# Nanobody design against a ChrR-like cupin domain-containing protein

Target sequence: MSELINESVILLAEKLQLPERVFNIDELPWVPFTENHSCHFKPLRFDLNTGTWIYLFKIKSNQVLGKHRHTGGSVIGYNIQGKWRYEGRNWAAVPGTFVFEPPGDIHTLFTEDEEVVTLFILSGALQYFDEDNKIVGQDDIYTVLQKYREFCERNGVELREDLVY

Starting nanobody, numbered sequentially along the chain: DVQLVESGGGSVQAGGSLRLSCAASGRSFSKYSKAWFRQAPGKEREFVVAISASRKYTSYADSVKGRFTISVDNAKDTVYLQMNSLKPEDTAVYYCAAGRAYFWGFGKYDYWGLGTQVTVSS

Here is the predicted structure of the unmutated complex.
């Protein structure tokens, strides 16, 4: 074993570092995101210290997700299943597509004939616009966590607190 | 504030048609996304169809696609649901809903009607 670092510092780091988490996503529920149940999410991680959360996002075929933007930094996406597009863009996300989005980009996501599953890493707030470009609502780590908690209460499902740090 | 009143419900035999209306009062309805939901006894309320404020986007539940059509008359502040090829499983109370930001997959509908009963007998 290397002795390059004092053993007391290593023990301190082990006490204070965030724990490793490994699980199969099949252990976690699909939670309705929207009242029309067109979208569900599977919560993977909530980082309350940064306001960053990670979920799988599932979107039914032939859906349009309203005009929105992200305020808290870059969005990372990785498409797992199906195909989705942004209105007015020349590209589509297919399985294996990696997406990096700068903050403040305003877009409308839509799906075609396939159900979509995409991993998203998000920070800050999702701000929603009406069709006159007025800000009329938002979601963030707290509202997403609240949806998960309410789902668990309603359905008798244990809330996985080890997803939250 | 917007008040929503549904009408046009009733009883019909399977294979028949009905047209529901939802009239808004209090404010211009044209700035709102409009939706129909339904609730059968002992079941959770389920989405039927929605249309954006601009009418550019529509979304139908799979169970009604091809049979139901939503339309809007902005001059009358009224949204319609044309229901064709009705089945006994379409029996429910139908609710009209409206929301400013709450459209296609995000948010909540802020205004709801009291509902109108649709009964489809075999």

All structures here are computed, and every verdict on binding is a prediction drawn from a modeled interface, not a measurement.

## CDR2 and the CDR3 loop

Against the target, the K56Y/K108M variant is predicted to perform far worse than the running best, the starting nanobody. In the parent, K56 in CDR2 forms a salt bridge with target E87, while K108 in CDR3 only grazes target E35. The variant has no reliable pose. Removing two positive charges beside glutamates is a plausible cause, though their effects cannot be separated.

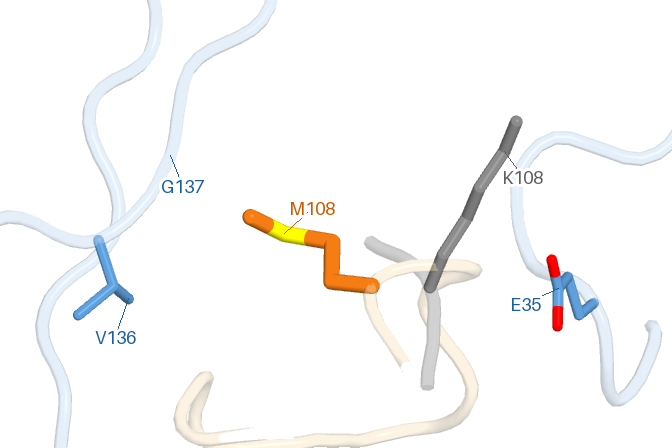
K108M near target E35, V136 and G137, with the old side chain gray, the new one orange and target residues blue. These views use one predicted model apiece and draw its polar contacts as dashes; only those that persist from model to model count as bonds in the text.

For F103I with G107K, predicted binding is lower. In the running best, F103 rests against target G66, and G107 hardly reaches target E35. Lysine might seem a good partner for that glutamate, but the model settles on no convincing pose, so no new pairing can be claimed.

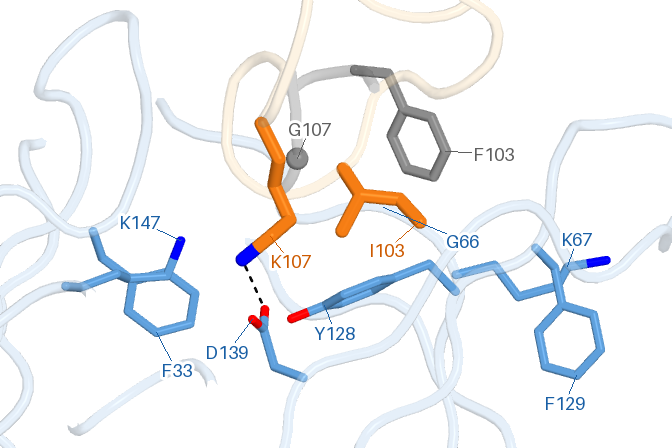
F103I and G107K, with target residues including F33, G66 and Y128.

The pair G99P and W104S seems to hurt predicted binding badly. Binder G99 has no lasting target contact, whereas W104 packs against target V64. The variant cannot be placed with confidence. Serine gives up a large nonpolar surface and proline restricts the backbone at the start of CDR3; either could matter.

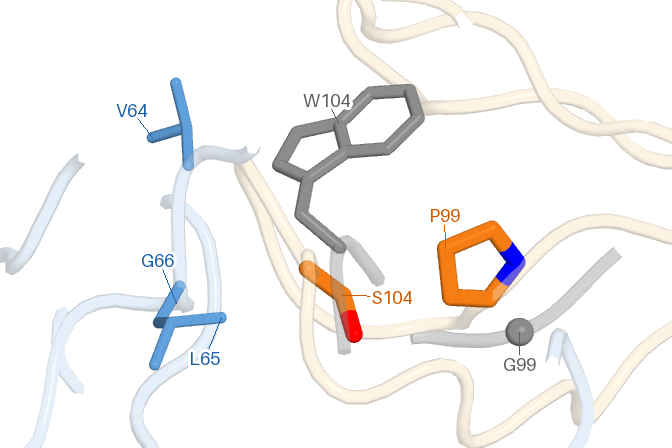
W104S and G99P, with target V64, L65 and G66.

Against the target, S52K, W104F and F106M make for a much worse predicted binder. They replace a hydrogen bond donor to target E131 (S52), the ring on target V64 (W104) and the ring against target F33, L65 and Y128 (F106). Both CDR3 replacements stay hydrophobic, yet no dependable pose emerges. The starting nanobody remains the running best.

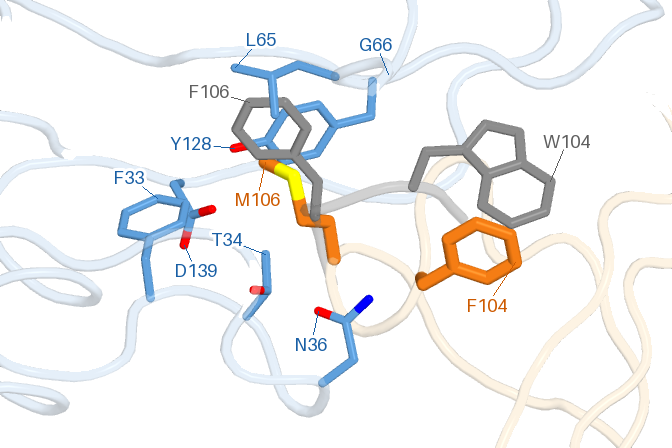
F106M and W104F, with target residues including F33, L65 and Y128.

## The CDR3 tip, from target V64 to D139

In silico, Y102F, F103N and W104S should raise affinity for the target, and this design becomes the running best. The pose shifts. Where Y102 only brushed target V136, F102 packs on target V64 and makes a backbone-to-backbone hydrogen bond with target G66. Position 103 trades its packing on G66 for asparagine hydrogen bonds to target N36 and the V64 backbone, plus packing on target L65. Position 104 moves from V64 to target Y128.

Elsewhere, binder F106 leaves target F33 and L65 and gains G137, Y109 gains a backbone hydrogen bond to target E35, and S52 loses its bond to target E131. The loop appears to benefit from swapping bulk for directional bonds, with F102 taking over V64. W104S lost alongside G99P, so its value seems to depend on its partners.

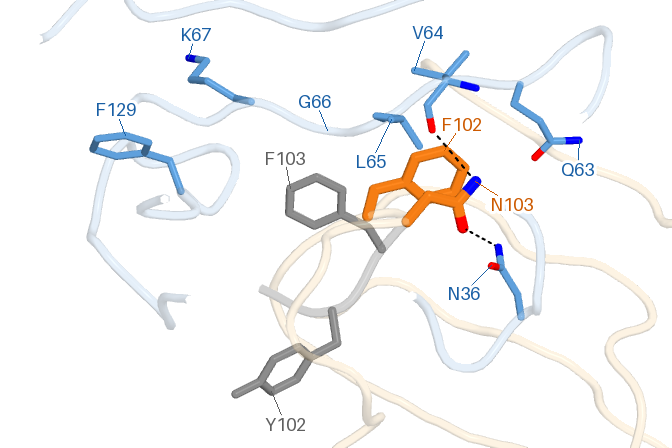
F103N and Y102F, with target residues including N36, V64, L65 and G66.

Against the target, the S104T/G105A/G107E variant is expected to perform far worse than the running best. Beforehand, S104 sits on target Y128, the G105 backbone bonds to target K147, and G107 lies at the edge of target E35. No trustworthy pose results. Added bulk may crowd the turn, and the new glutamate may repel E35.

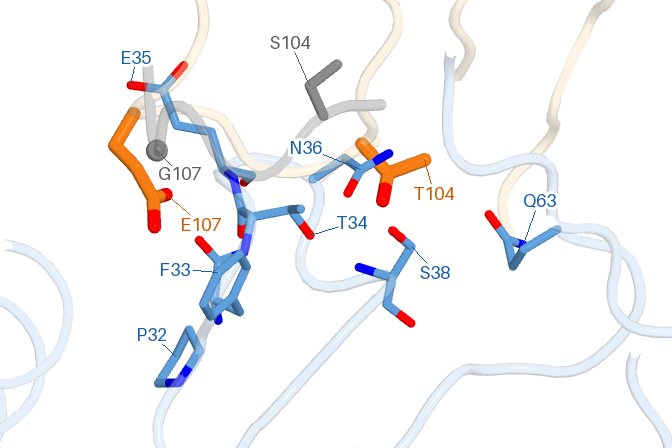
S104T and G107E laid onto the earlier pose, with target residues including F33, E35 and N36.

For G99P, N103F and G107F, computed binding is much lower, again without a settled pose. Phenylalanine cannot supply the N103 side-chain bonds to target N36 and the V64 backbone. The design also replaces two flexible glycines that had little or no target contact, so a change in loop shape may contribute.

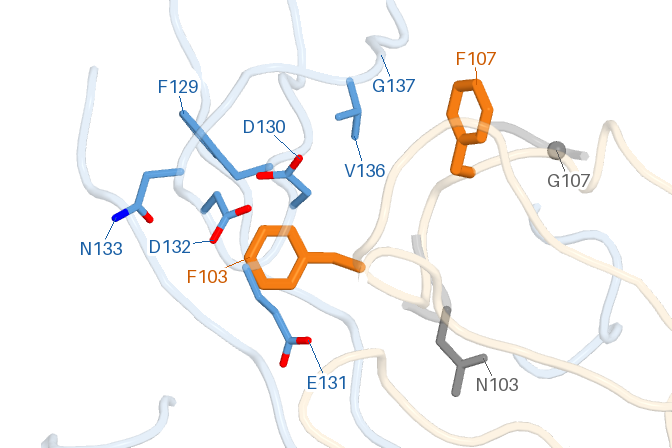
N103F and G107F laid onto the earlier pose, with target residues including F129, E131 and V136.

F106G with G107L seems to help predicted binding, and both substitutions join the running best. F106 had packed on target Y128, V136 and G137. Now L107, replacing a glycine that scarcely met the target, covers Y128 and G137, while the G106 backbone hydrogen bonds to target D139. Binder N103 also gains a backbone-to-backbone bond with target G66. In effect the hydrophobic side chain moves one position along, which may free the backbone to bond while keeping the patch covered.

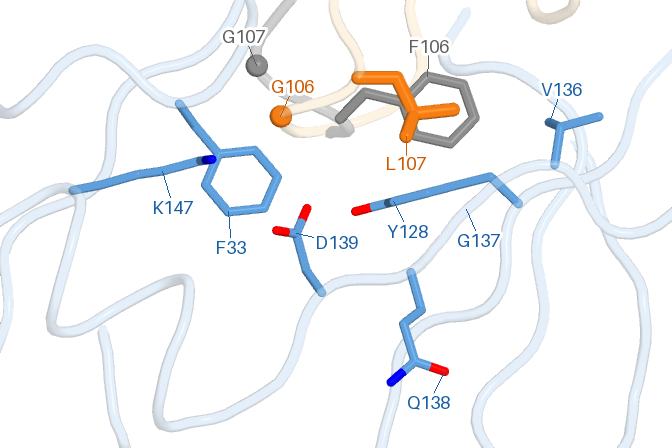
F106G and G107L, with target residues including Y128, G137 and D139.

## CDR2 and CDR3 around target V64 and E131

Against the target, S54R, F102S and S104I make for a far worse binder in the model. R54 keeps the backbone bond to target E131 and replaces serine's side-chain bond with packing and a salt bridge to target D132. S102 loses both the packing on target V64 and the backbone bond to target G66. I104 packs on V64 instead of target Y128, and binder N103 loses its bonds to target N36, S38 and the V64 backbone. The new salt bridge apparently cannot make up for a displaced CDR3.

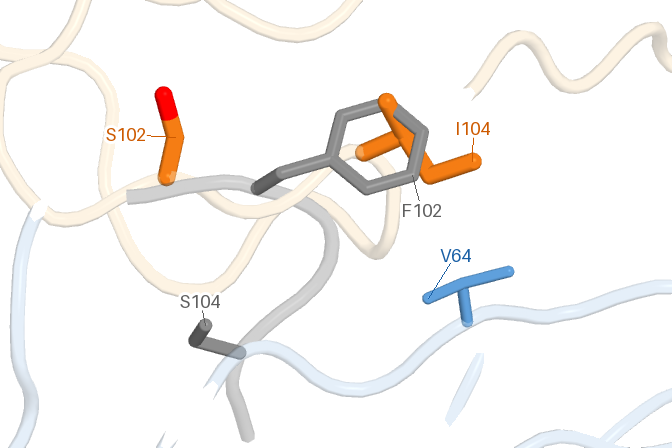
S104I and F102S beside target V64, with the old binder laid onto the new pose.

In silico, Y57F, F102S and G106P should sharply lower affinity, and the variant finds no secure pose. Y57 packs on target V64 and hydrogen bonds to target E87, a bond that phenylalanine has no hydroxyl to make. F102S removes the other ring on V64. Proline may distort the backbone through which G106 bonds to target D139.

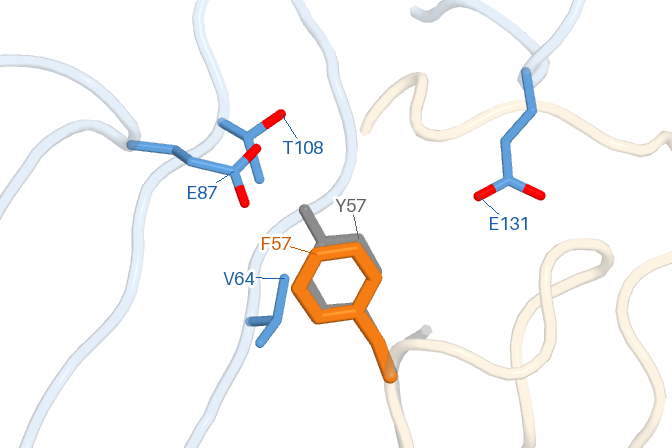
Y57F laid onto the earlier pose, with target V64, E87, T108 and E131.

Against the target, the R55E/N103F/L107G variant is predicted to perform worse than the running best. Binder position 55 has no consistent contact either way. F103 packs on target L65, H68 and Y128, but gives up asparagine's bonds to target N36, S38, V64 and G66. G107 loses leucine's packing on target Y128 and G137. Binder S104 leaves Y128 for a backbone bond with V64, and G106 loses target D139. The ring finds a place, but seemingly at the expense of the loop's hydrogen bonds.

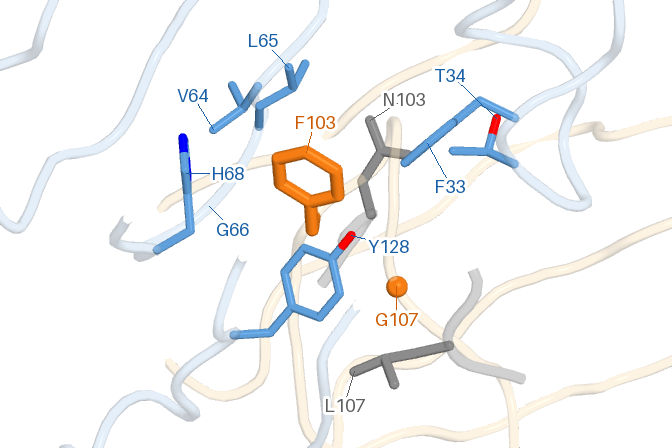
N103F and L107G, with target residues including L65, H68 and Y128.

For A53K, Y57G and G106E, predicted binding is far lower, and the pose is unresolved. In the running best, the A53 backbone bonds to target E131, Y57 engages target V64 and E87, and the G106 backbone bonds to target D139. Deleting the tyrosine side chain and putting an acid beside D139 are both plausible costs.

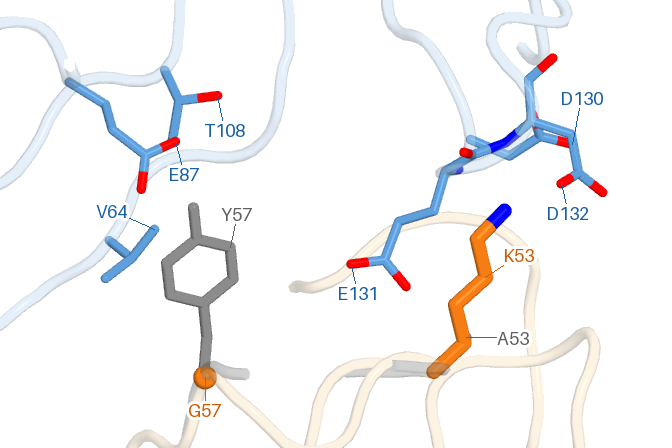
Y57G and A53K laid onto the earlier pose, with target residues including V64, E87 and E131.

The combination of S28N, A53G and N103F seems to hurt modeled binding. Binder position 28 stays out of steady contact, and G53 keeps the backbone bond to target E131, which makes position 103 the likeliest cause. F103 packs on target F33, L65, H68 and Y128 in place of asparagine's hydrogen bonds. Binder S104 leaves Y128 and bonds through its backbone to target S38 and V64, L107 trades target G137 for F33, and G106 again loses target D139. Even with L107 retained, more aromatic packing does not appear to replace the polar network.

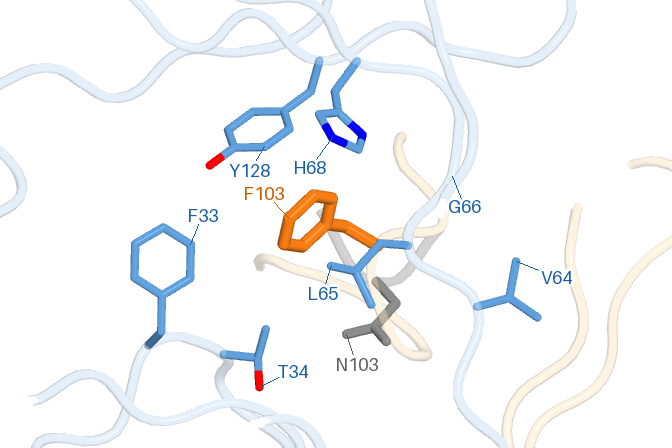
N103F, with target residues including F33, L65, H68 and Y128.

## The base of CDR3 and target E35

Against the target, G99S, Y109H and D110Q make for a better predicted binder, and all three are carried forward. Y109 packed on target E35 and bonded to it through the backbone. H109 keeps that backbone bond and adds a side-chain hydrogen bond, a natural role for an imidazole beside a carboxylate. Binder R100 gains packing on target D130. Positions 99 and 110 have no lasting contact before or after, but could help through loop shape or the removal of a negative charge, so histidine cannot take sole credit.

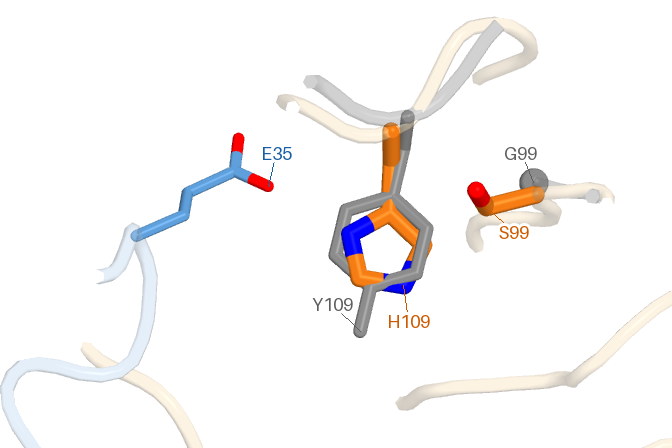
Y109H and G99S, with target E35.

In silico, A53G, L107I and H109Y should greatly lower affinity. Position 53 only skims target E131 in both designs, and I107 packs on target Y128, V136 and G137 just as leucine does. Y109 keeps the backbone bond to target E35 but lacks histidine's side-chain bond. Framework F37 loses its packing on E35, while binder G105 gains a backbone bond to target K147. A weaker hold on E35 may contribute, but these modest contact changes do not explain so large a drop.

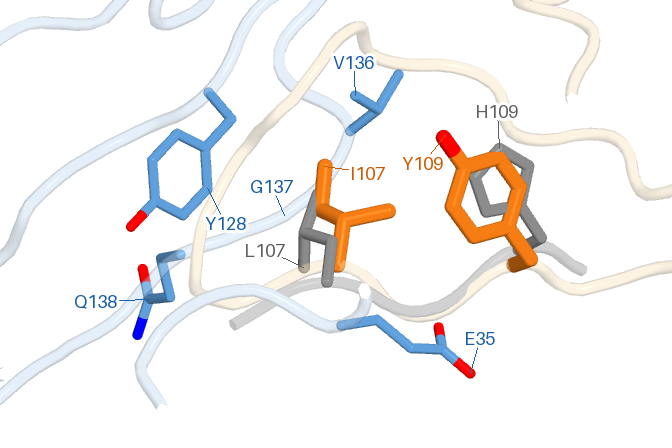
L107I and H109Y, with target residues including E35, Y128, V136 and G137.

## The complex

The best design overall carries G99S, Y102F, F103N, W104S, F106G, G107L, Y109H and D110Q, all in CDR3. It is predicted to bind far better than the starting nanobody, with a confidently modeled interface.

Final sequence: DVQLVESGGGSVQAGGSLRLSCAASGRSFSKYSKAWFRQAPGKEREFVVAISASRKYTSYADSVKGRFTISVDNAKDTVYLQMNSLKPEDTAVYYCAASRAFNSGGLKHQYWGLGTQVTVSS

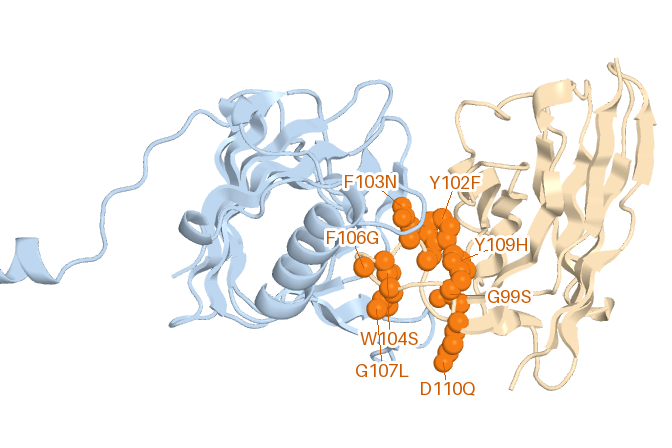
The whole final complex, with the target pale blue, the binder pale orange and the side chains that differ from the start as orange spheres.

## What this target wants

The predictions favor a CDR3 that lays hydrogen bonds along the target and places hydrophobic groups selectively. Binder F102 covers target V64, and N103 bonds to target N36, S38 and the V64 and G66 backbone. A small S104 rests on target Y128, G106 offers its backbone to target D139, and L107 covers target Y128, V136 and G137. H109 bonds to target E35, which binder F37 and K108 also pack against.

Around this loop, the best model meets the target's acidic residues with positive charges and hydroxyls: binder K31 with D132, R100 with D130, S54 with E131, and both K56 and Y57 with E87. Y57 also packs on target V64 and F110.

The predictions disfavor restoring phenylalanine at binder position 103, removing the rings at 57 or 102, enlarging S104, placing proline at 99 or 106, and adding acids at 106 or 107. Every substitution was tried in combination, so these preferences describe groups of changes more securely than single residues.